User: The target is palmitoyl-protein hydrolase.

Target sequence: MCFYIYIFSPFSIDKISKVTSPVLVIHGTEDEVIDFSHGLALYERCQRPVEPLWVEGAGHNDVELYGQYLERLKQFVAHEIVNL

Starting nanobody, numbered sequentially along the chain: QVQLQESGGGLVQAGGSLRLSCAASGSISSKDLMGWYRQAPGKQRELLASIYGDKYTRYADSVKDRFTISRDNAKNTVYLQINSLKPEDTAVYYCNSRGFLGYGGYEDYWGQGTQVTVSS

Expert: The structures and binding effects are computed rather than measured, so they may be mistaken.

User: Take K to S at position 31, Y to V at 52, R to I at 58 and Y to V at 103. Binder K31 and Y52 engage target E56, with Y52 also against F36, L40 and W54. Binder R58 salt-bridges target E44, and binder Y103 meets target Q75 and H79. Would this be a step backward?

Expert: Yes, predicted binding worsens greatly. No reliable pose emerges. Losing two salt bridges and two rings is a plausible cause, but no substitution can be singled out.

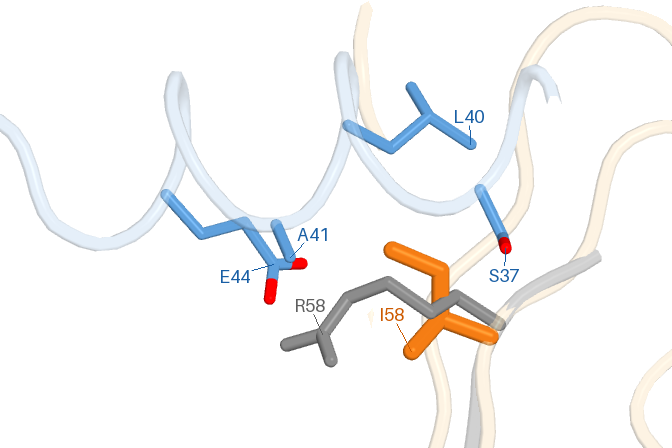
R to I at position 58, with the old side chain gray, the new one orange, and target S37, L40, A41 and E44 blue. Here and below, any dashes link polar atoms that lie close in one sampled model; the text goes by what most predictions agree on, which may be fewer bonds.

User: Binder Y56 hydrogen-bonds to target T29 and E30 and rests against F36. Is Y to V at position 56 tighter or looser?

Expert: Much looser, by prediction. The variant cannot be placed with confidence, perhaps because valine lacks tyrosine's reach and hydroxyl. The starting sequence remains the working design.

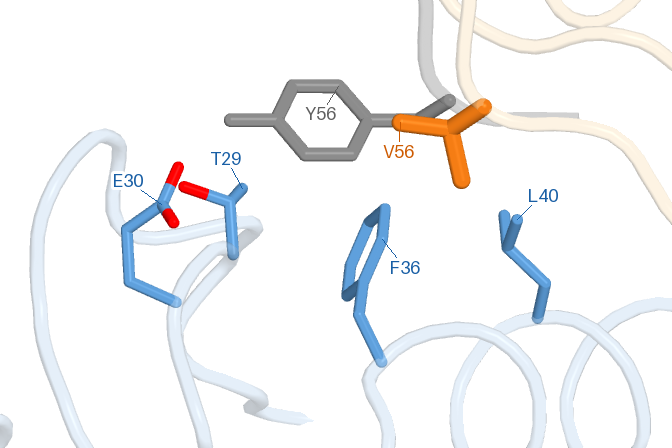
Y to V at position 56, beside target T29, E30, F36 and L40.

User: In CDR3, F100 lies against target Y43, V50, E51 and P52. Is F to H at position 100 worth synthesizing for tighter binding?

Expert: Likely yes: predicted binding improves, and this becomes the working design. Histidine keeps those contacts and adds hydrogen bonds to target Y43 and the E51 backbone. A polar ring seems to satisfy groups that phenylalanine can only cover.

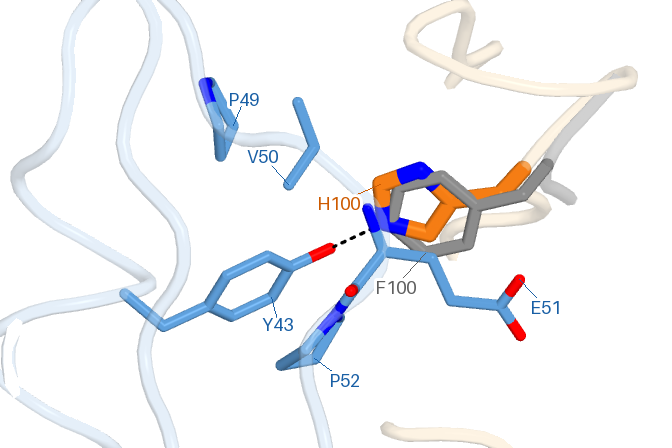
F to H at position 100, beside target Y43, V50, E51 and P52.

User: Next come S to D at position 30, K to Y at 31, L to G at 101 and Y to R at 106. Binder S30 and L101 have no stable contacts, K31 grazes target E56, and binder Y106 meets target P49. Keep or toss?

Expert: Toss; modelled binding is far worse. There is no dependable pose, so contacts cannot explain why.

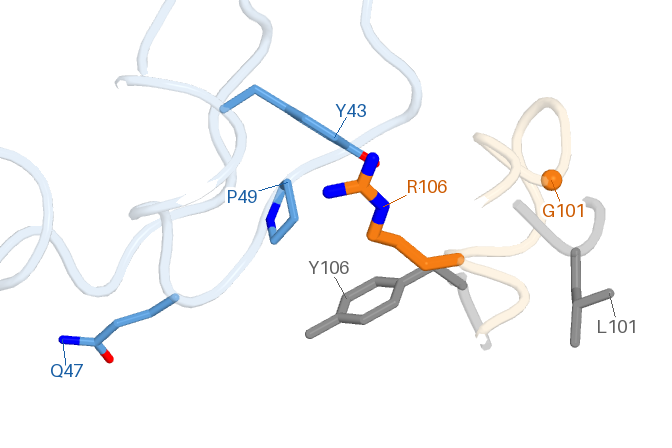
Y to R at position 106 and L to G at 101, overlaid on the earlier pose near target Y43, Q47 and P49.

User: Binder S50 hydrogen-bonds to target E44, and binder Y52 contacts target F36, W54 and E56. Would S to K at position 50 with Y to I at 52 be a setback?

Expert: Yes, computed binding worsens. The lysine salt-bridges target E44, and the isoleucine meets F36, L40 and W54. However, hydrogen bonds to target E56 and E30 disappear, which may outweigh the new charge pair.

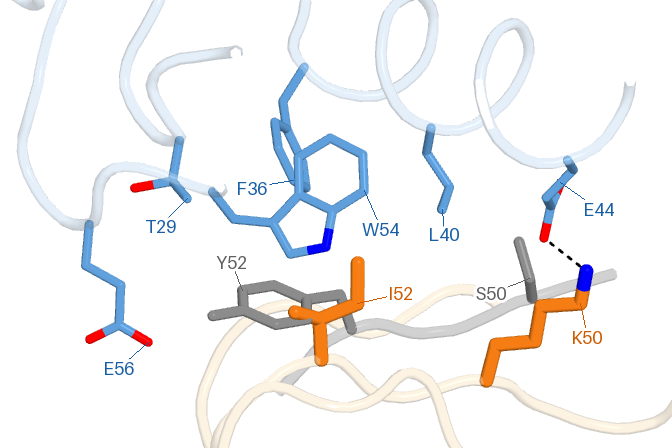
S to K at position 50 and Y to I at 52, near target F36, L40, E44, W54 and E56.

User: Consider R to K at position 98, Y to K at 103, G to W at 104 and Y to R at 106. On the target, the old residues respectively touch Y43; Q75, F76 and H79; P49 and V50 faintly; and P49. Tighter or looser than the working design?

Expert: Tighter in the prediction, so all four carry forward. Binder R106 keeps the contact with target P49 and hydrogen-bonds to the backbone of Y43, E44 and C46. Binder K98 meets target E44, while binder K103 and W104 find no steady partner here. Arginine suits the exposed carbonyls at a helix end, though its contribution is not isolated.

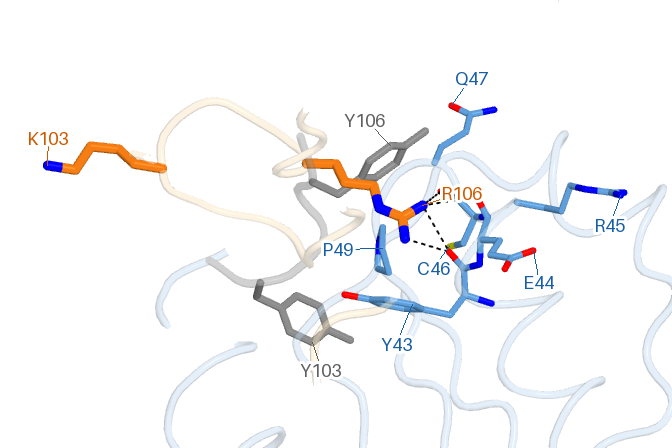
Y to K at position 103 and Y to R at 106, with the old binder overlaid on the new pose near target Y43, E44, C46 and P49.

User: Binder T57 only brushes target S37, while binder R106 makes those backbone bonds. Is T to K at position 57 with R to Y at 106 worth making?

Expert: No, it is expected to bind far worse. Tyrosine retains only the contact with target P49, the pose shifts, and binder H100 loses target Y43 and V50. The arginine's hydrogen bonds may have been anchoring CDR3.

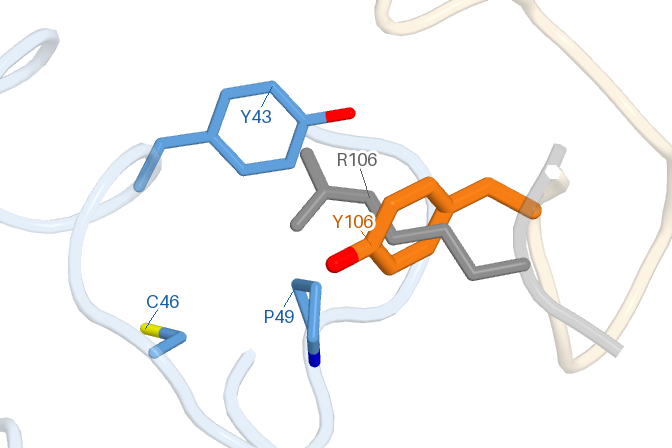
R to Y at position 106, with the old binder overlaid on the new pose near target Y43, C46 and P49.

User: Binder R58 lies along target S37 and A41 and salt-bridges E44. R to W at position 58: keep or toss?

Expert: Toss; predicted binding worsens. Tryptophan covers target S37 and A41 but gives up the salt bridge. Binder Y37, L47 and K98 gain interactions with target E44, apparently too little to offset that loss and some lost CDR3 contacts.

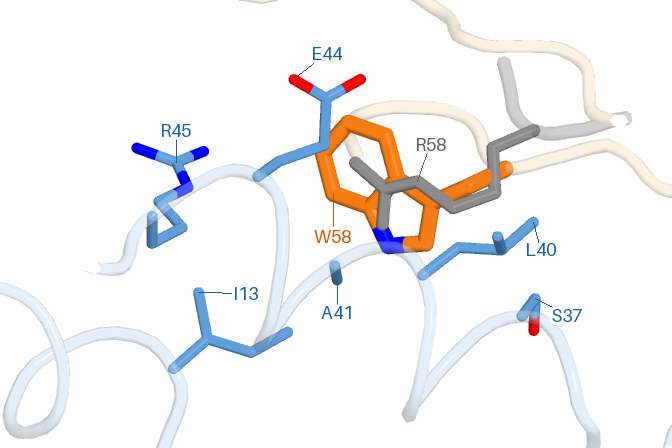
R to W at position 58, beside target S37, L40, A41 and E44.

User: Binder S50 and R58 both make polar contacts with target E44. Would S to L at position 50 with R to W at 58 be a step backward?

Expert: No, a predicted step forward, and both join the working design. Binder L50 sits against target L40 and E44, the tryptophan covers S37 and A41, and binder Y37 hydrogen-bonds to target E44. Since tryptophan alone hurts, leucine makes the difference here, probably by completing a nonpolar patch over the target helix.

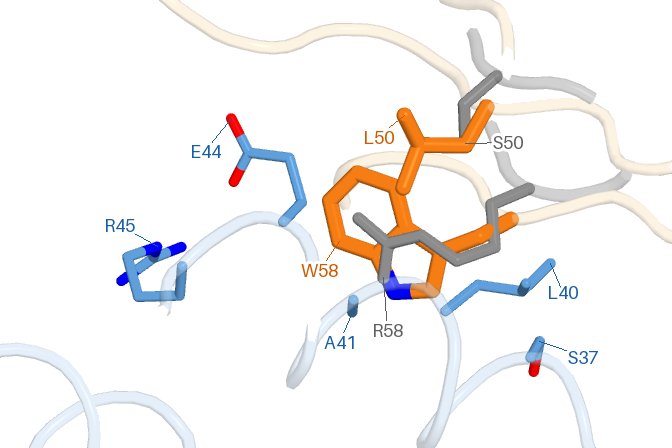
S to L at position 50 and R to W at 58, beside target S37, L40, A41 and E44.

User: Binder T57 and G102 just skim target S37 and E51, respectively. Is T to K at position 57 with G to S at 102 tighter or looser?

Expert: Far looser, as modelled. Serine finds no stable partner, and although binder L101 gains contacts, binder K103 loses a backbone hydrogen bond that the working design makes with target E51. Glycine may permit a loop shape that serine disfavors.

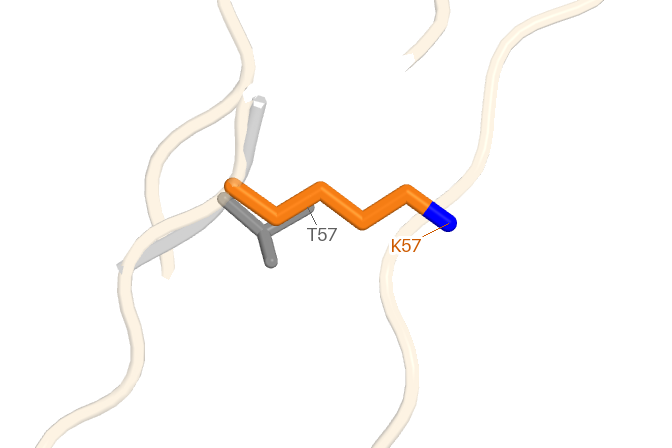
T to K at position 57, with no target residue near enough to draw.

User: Now K to W at position 31, L to I at 50, K to N at 103 and G to S at 105. On the target, the old residues respectively contact E56; L40 and E44; E51, R72 and Q75; and, faintly, P49 and V50. Worth synthesizing?

Expert: No, predicted binding is much weaker. Isoleucine keeps leucine's partners and asparagine keeps the backbone bond to target E51, but the tryptophan and serine touch nothing consistently. Salt bridges to target E51 and E56 both vanish, a plausible shared cause.

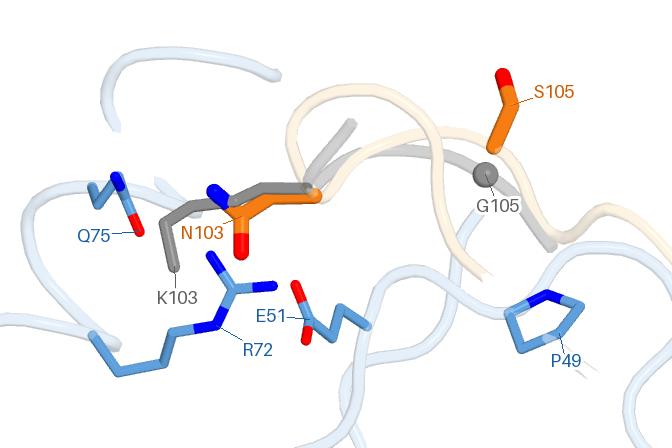
K to N at position 103 and G to S at 105, near target P49, E51, R72 and Q75.

User: Binder T57 grazes target S37, and binder G99 has no steady contact. T to K at position 57 with G to V at 99: keep or toss?

Expert: Either; computed binding is about the same, and the working design stays. Neither side chain gains a partner, which probably explains the indifference.

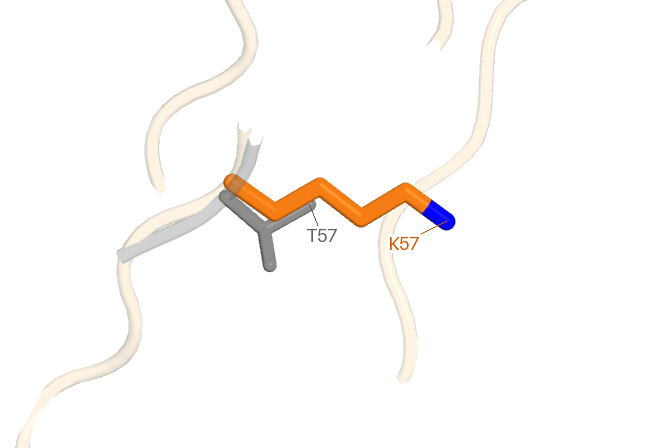
T to K at position 57, with no target residue close enough to show.

User: Try L to W at position 33, Y to F at 56, K to L at 103 and R to Y at 106. Their current target partners include, in order, L40 and Y43; T29, E30 and F36; E51 and R72; and Y43, E44 and P49. A step backward?

Expert: Yes, a large one by prediction. No trustworthy pose results. Removing several hydrogen-bonding groups while adding bulk at binder position 33 could be responsible, but the effects cannot be separated.

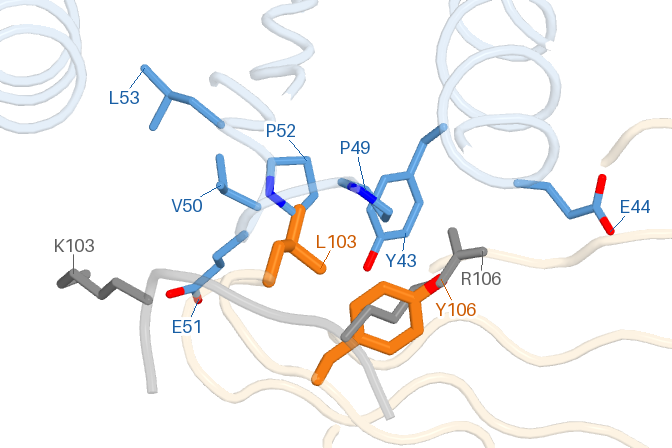
R to Y at position 106 and K to L at 103, overlaid on the earlier pose near target Y43, E44, P49 and E51.

User: What about K to V at position 31, L to V at 50, Y to N at 52 and R to K at 106? In order, the old residues meet target E56; L40 and E44; F36, L40, W54 and E56; and Y43, E44 and P49. Tighter or looser?

Expert: Much looser, according to the prediction. The variant has no convincing placement. Every replacement is smaller, so lost reach across the interface is a reasonable guess.

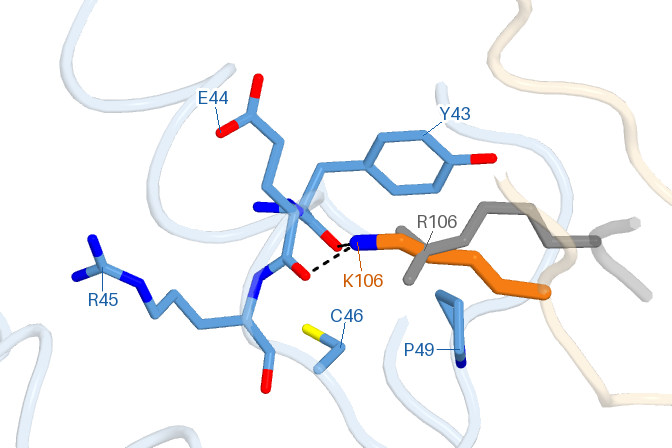
R to K at position 106, beside target Y43, E44, C46 and P49.

User: Binder L50 rests on target L40 and E44, and binder K103 holds target E51 by both backbone and charge. Is L to K at position 50 with K to N at 103 worth making?

Expert: No, expected binding falls sharply. The pose is uncertain, but the pair may push a charge into a nonpolar patch while removing a useful one from CDR3.

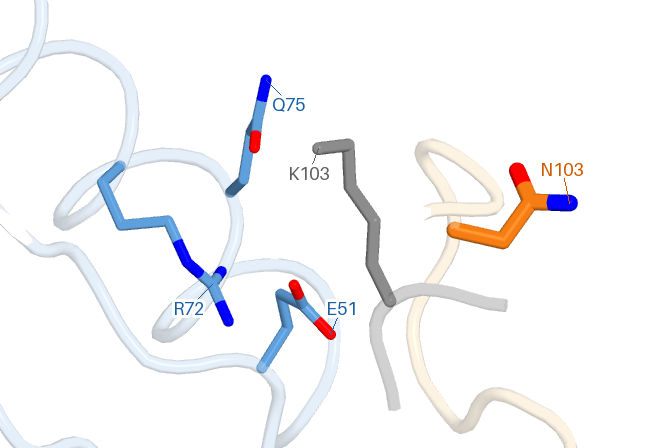
K to N at position 103, beside target E51, R72 and Q75.

User: T to K at position 57 alone, where threonine lightly touches target S37: keep or toss?

Expert: Either; predicted binding is essentially unchanged, so threonine stays. Lysine makes the same glancing contact. This suggests that the earlier losses in its company come from G to S at position 102 and, less directly, R to Y at 106.

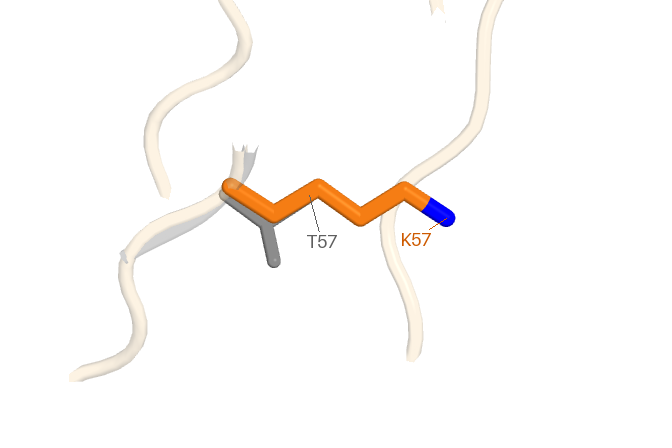
T to K at position 57, with no target residue within drawing range.

User: Consider K to G at position 31, L to T at 33, G to A at 105 and R to F at 106. The old residues respectively touch target E56; L40 and Y43; P49 and V50 marginally; and Y43, E44 and P49. Would this set the binder back?

Expert: Yes, modelled binding worsens. The glycine and alanine lack steady contacts, threonine only skims the target, and phenylalanine keeps just target P49. The lost salt bridge, packing and backbone bonds may all contribute.

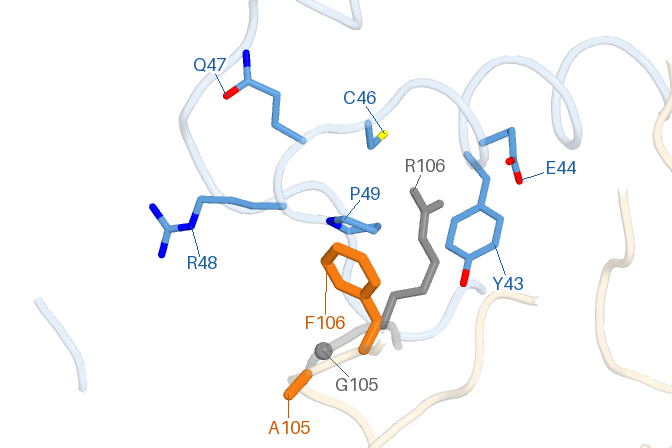
R to F at position 106 and G to A at 105, near target Y43, E44, C46 and P49.

User: Which design comes out best, and what does this target want?

Expert: The best carries S to L at position 50, R to W at 58, R to K at 98, F to H at 100, Y to K at 103, G to W at 104 and Y to R at 106. It is predicted to bind far better than the start, with a confidently modelled interface.

Final sequence: QVQLQESGGGLVQAGGSLRLSCAASGSISSKDLMGWYRQAPGKQRELLALIYGDKYTWYADSVKDRFTISRDNAKNTVYLQINSLKPEDTAVYYCNSKGHLGKWGREDYWGQGTQVTVSS

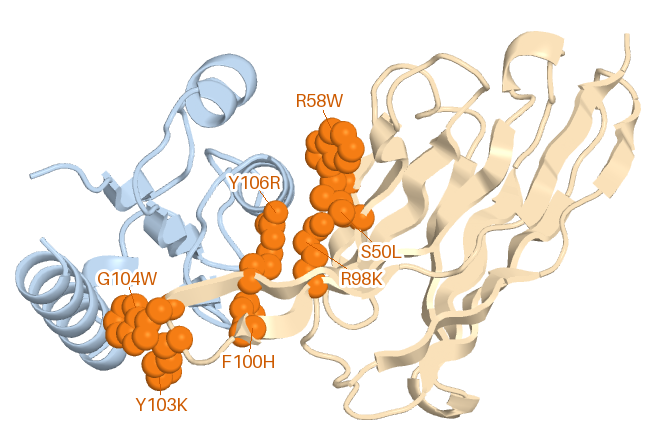
The final complex, with the target pale blue, the binder pale orange and side chains that differ from the start as orange spheres.

The predictions favor nonpolar cover over the target helix around L40 and A41, supplied by binder L33, L50 and W58, with the tryptophan succeeding only alongside L50. Binder Y37 gives target E44 a hydrogen bond. Tyrosines at binder positions 52 and 56 lean on target F36 while bonding to E56 and E30, and binder K31 adds a salt bridge to target E56.

In CDR3, they favor histidine at 100 against target E51 and P52, lysine at 103 pairing with target E51, and arginine at 106 bonding to the backbone of target Y43 and E44. In the final model, binder W104 also lies against target V50, Q75, F76 and H79.

Binder positions 57 and 99 tolerate the substitutions tried, without benefit. The predictions argue against shrinking binder Y56 and, on evidence from combined substitutions, against shrinking Y52, placing lysine at 50, replacing G102, or giving up the polar contacts of K31, K103 and R106.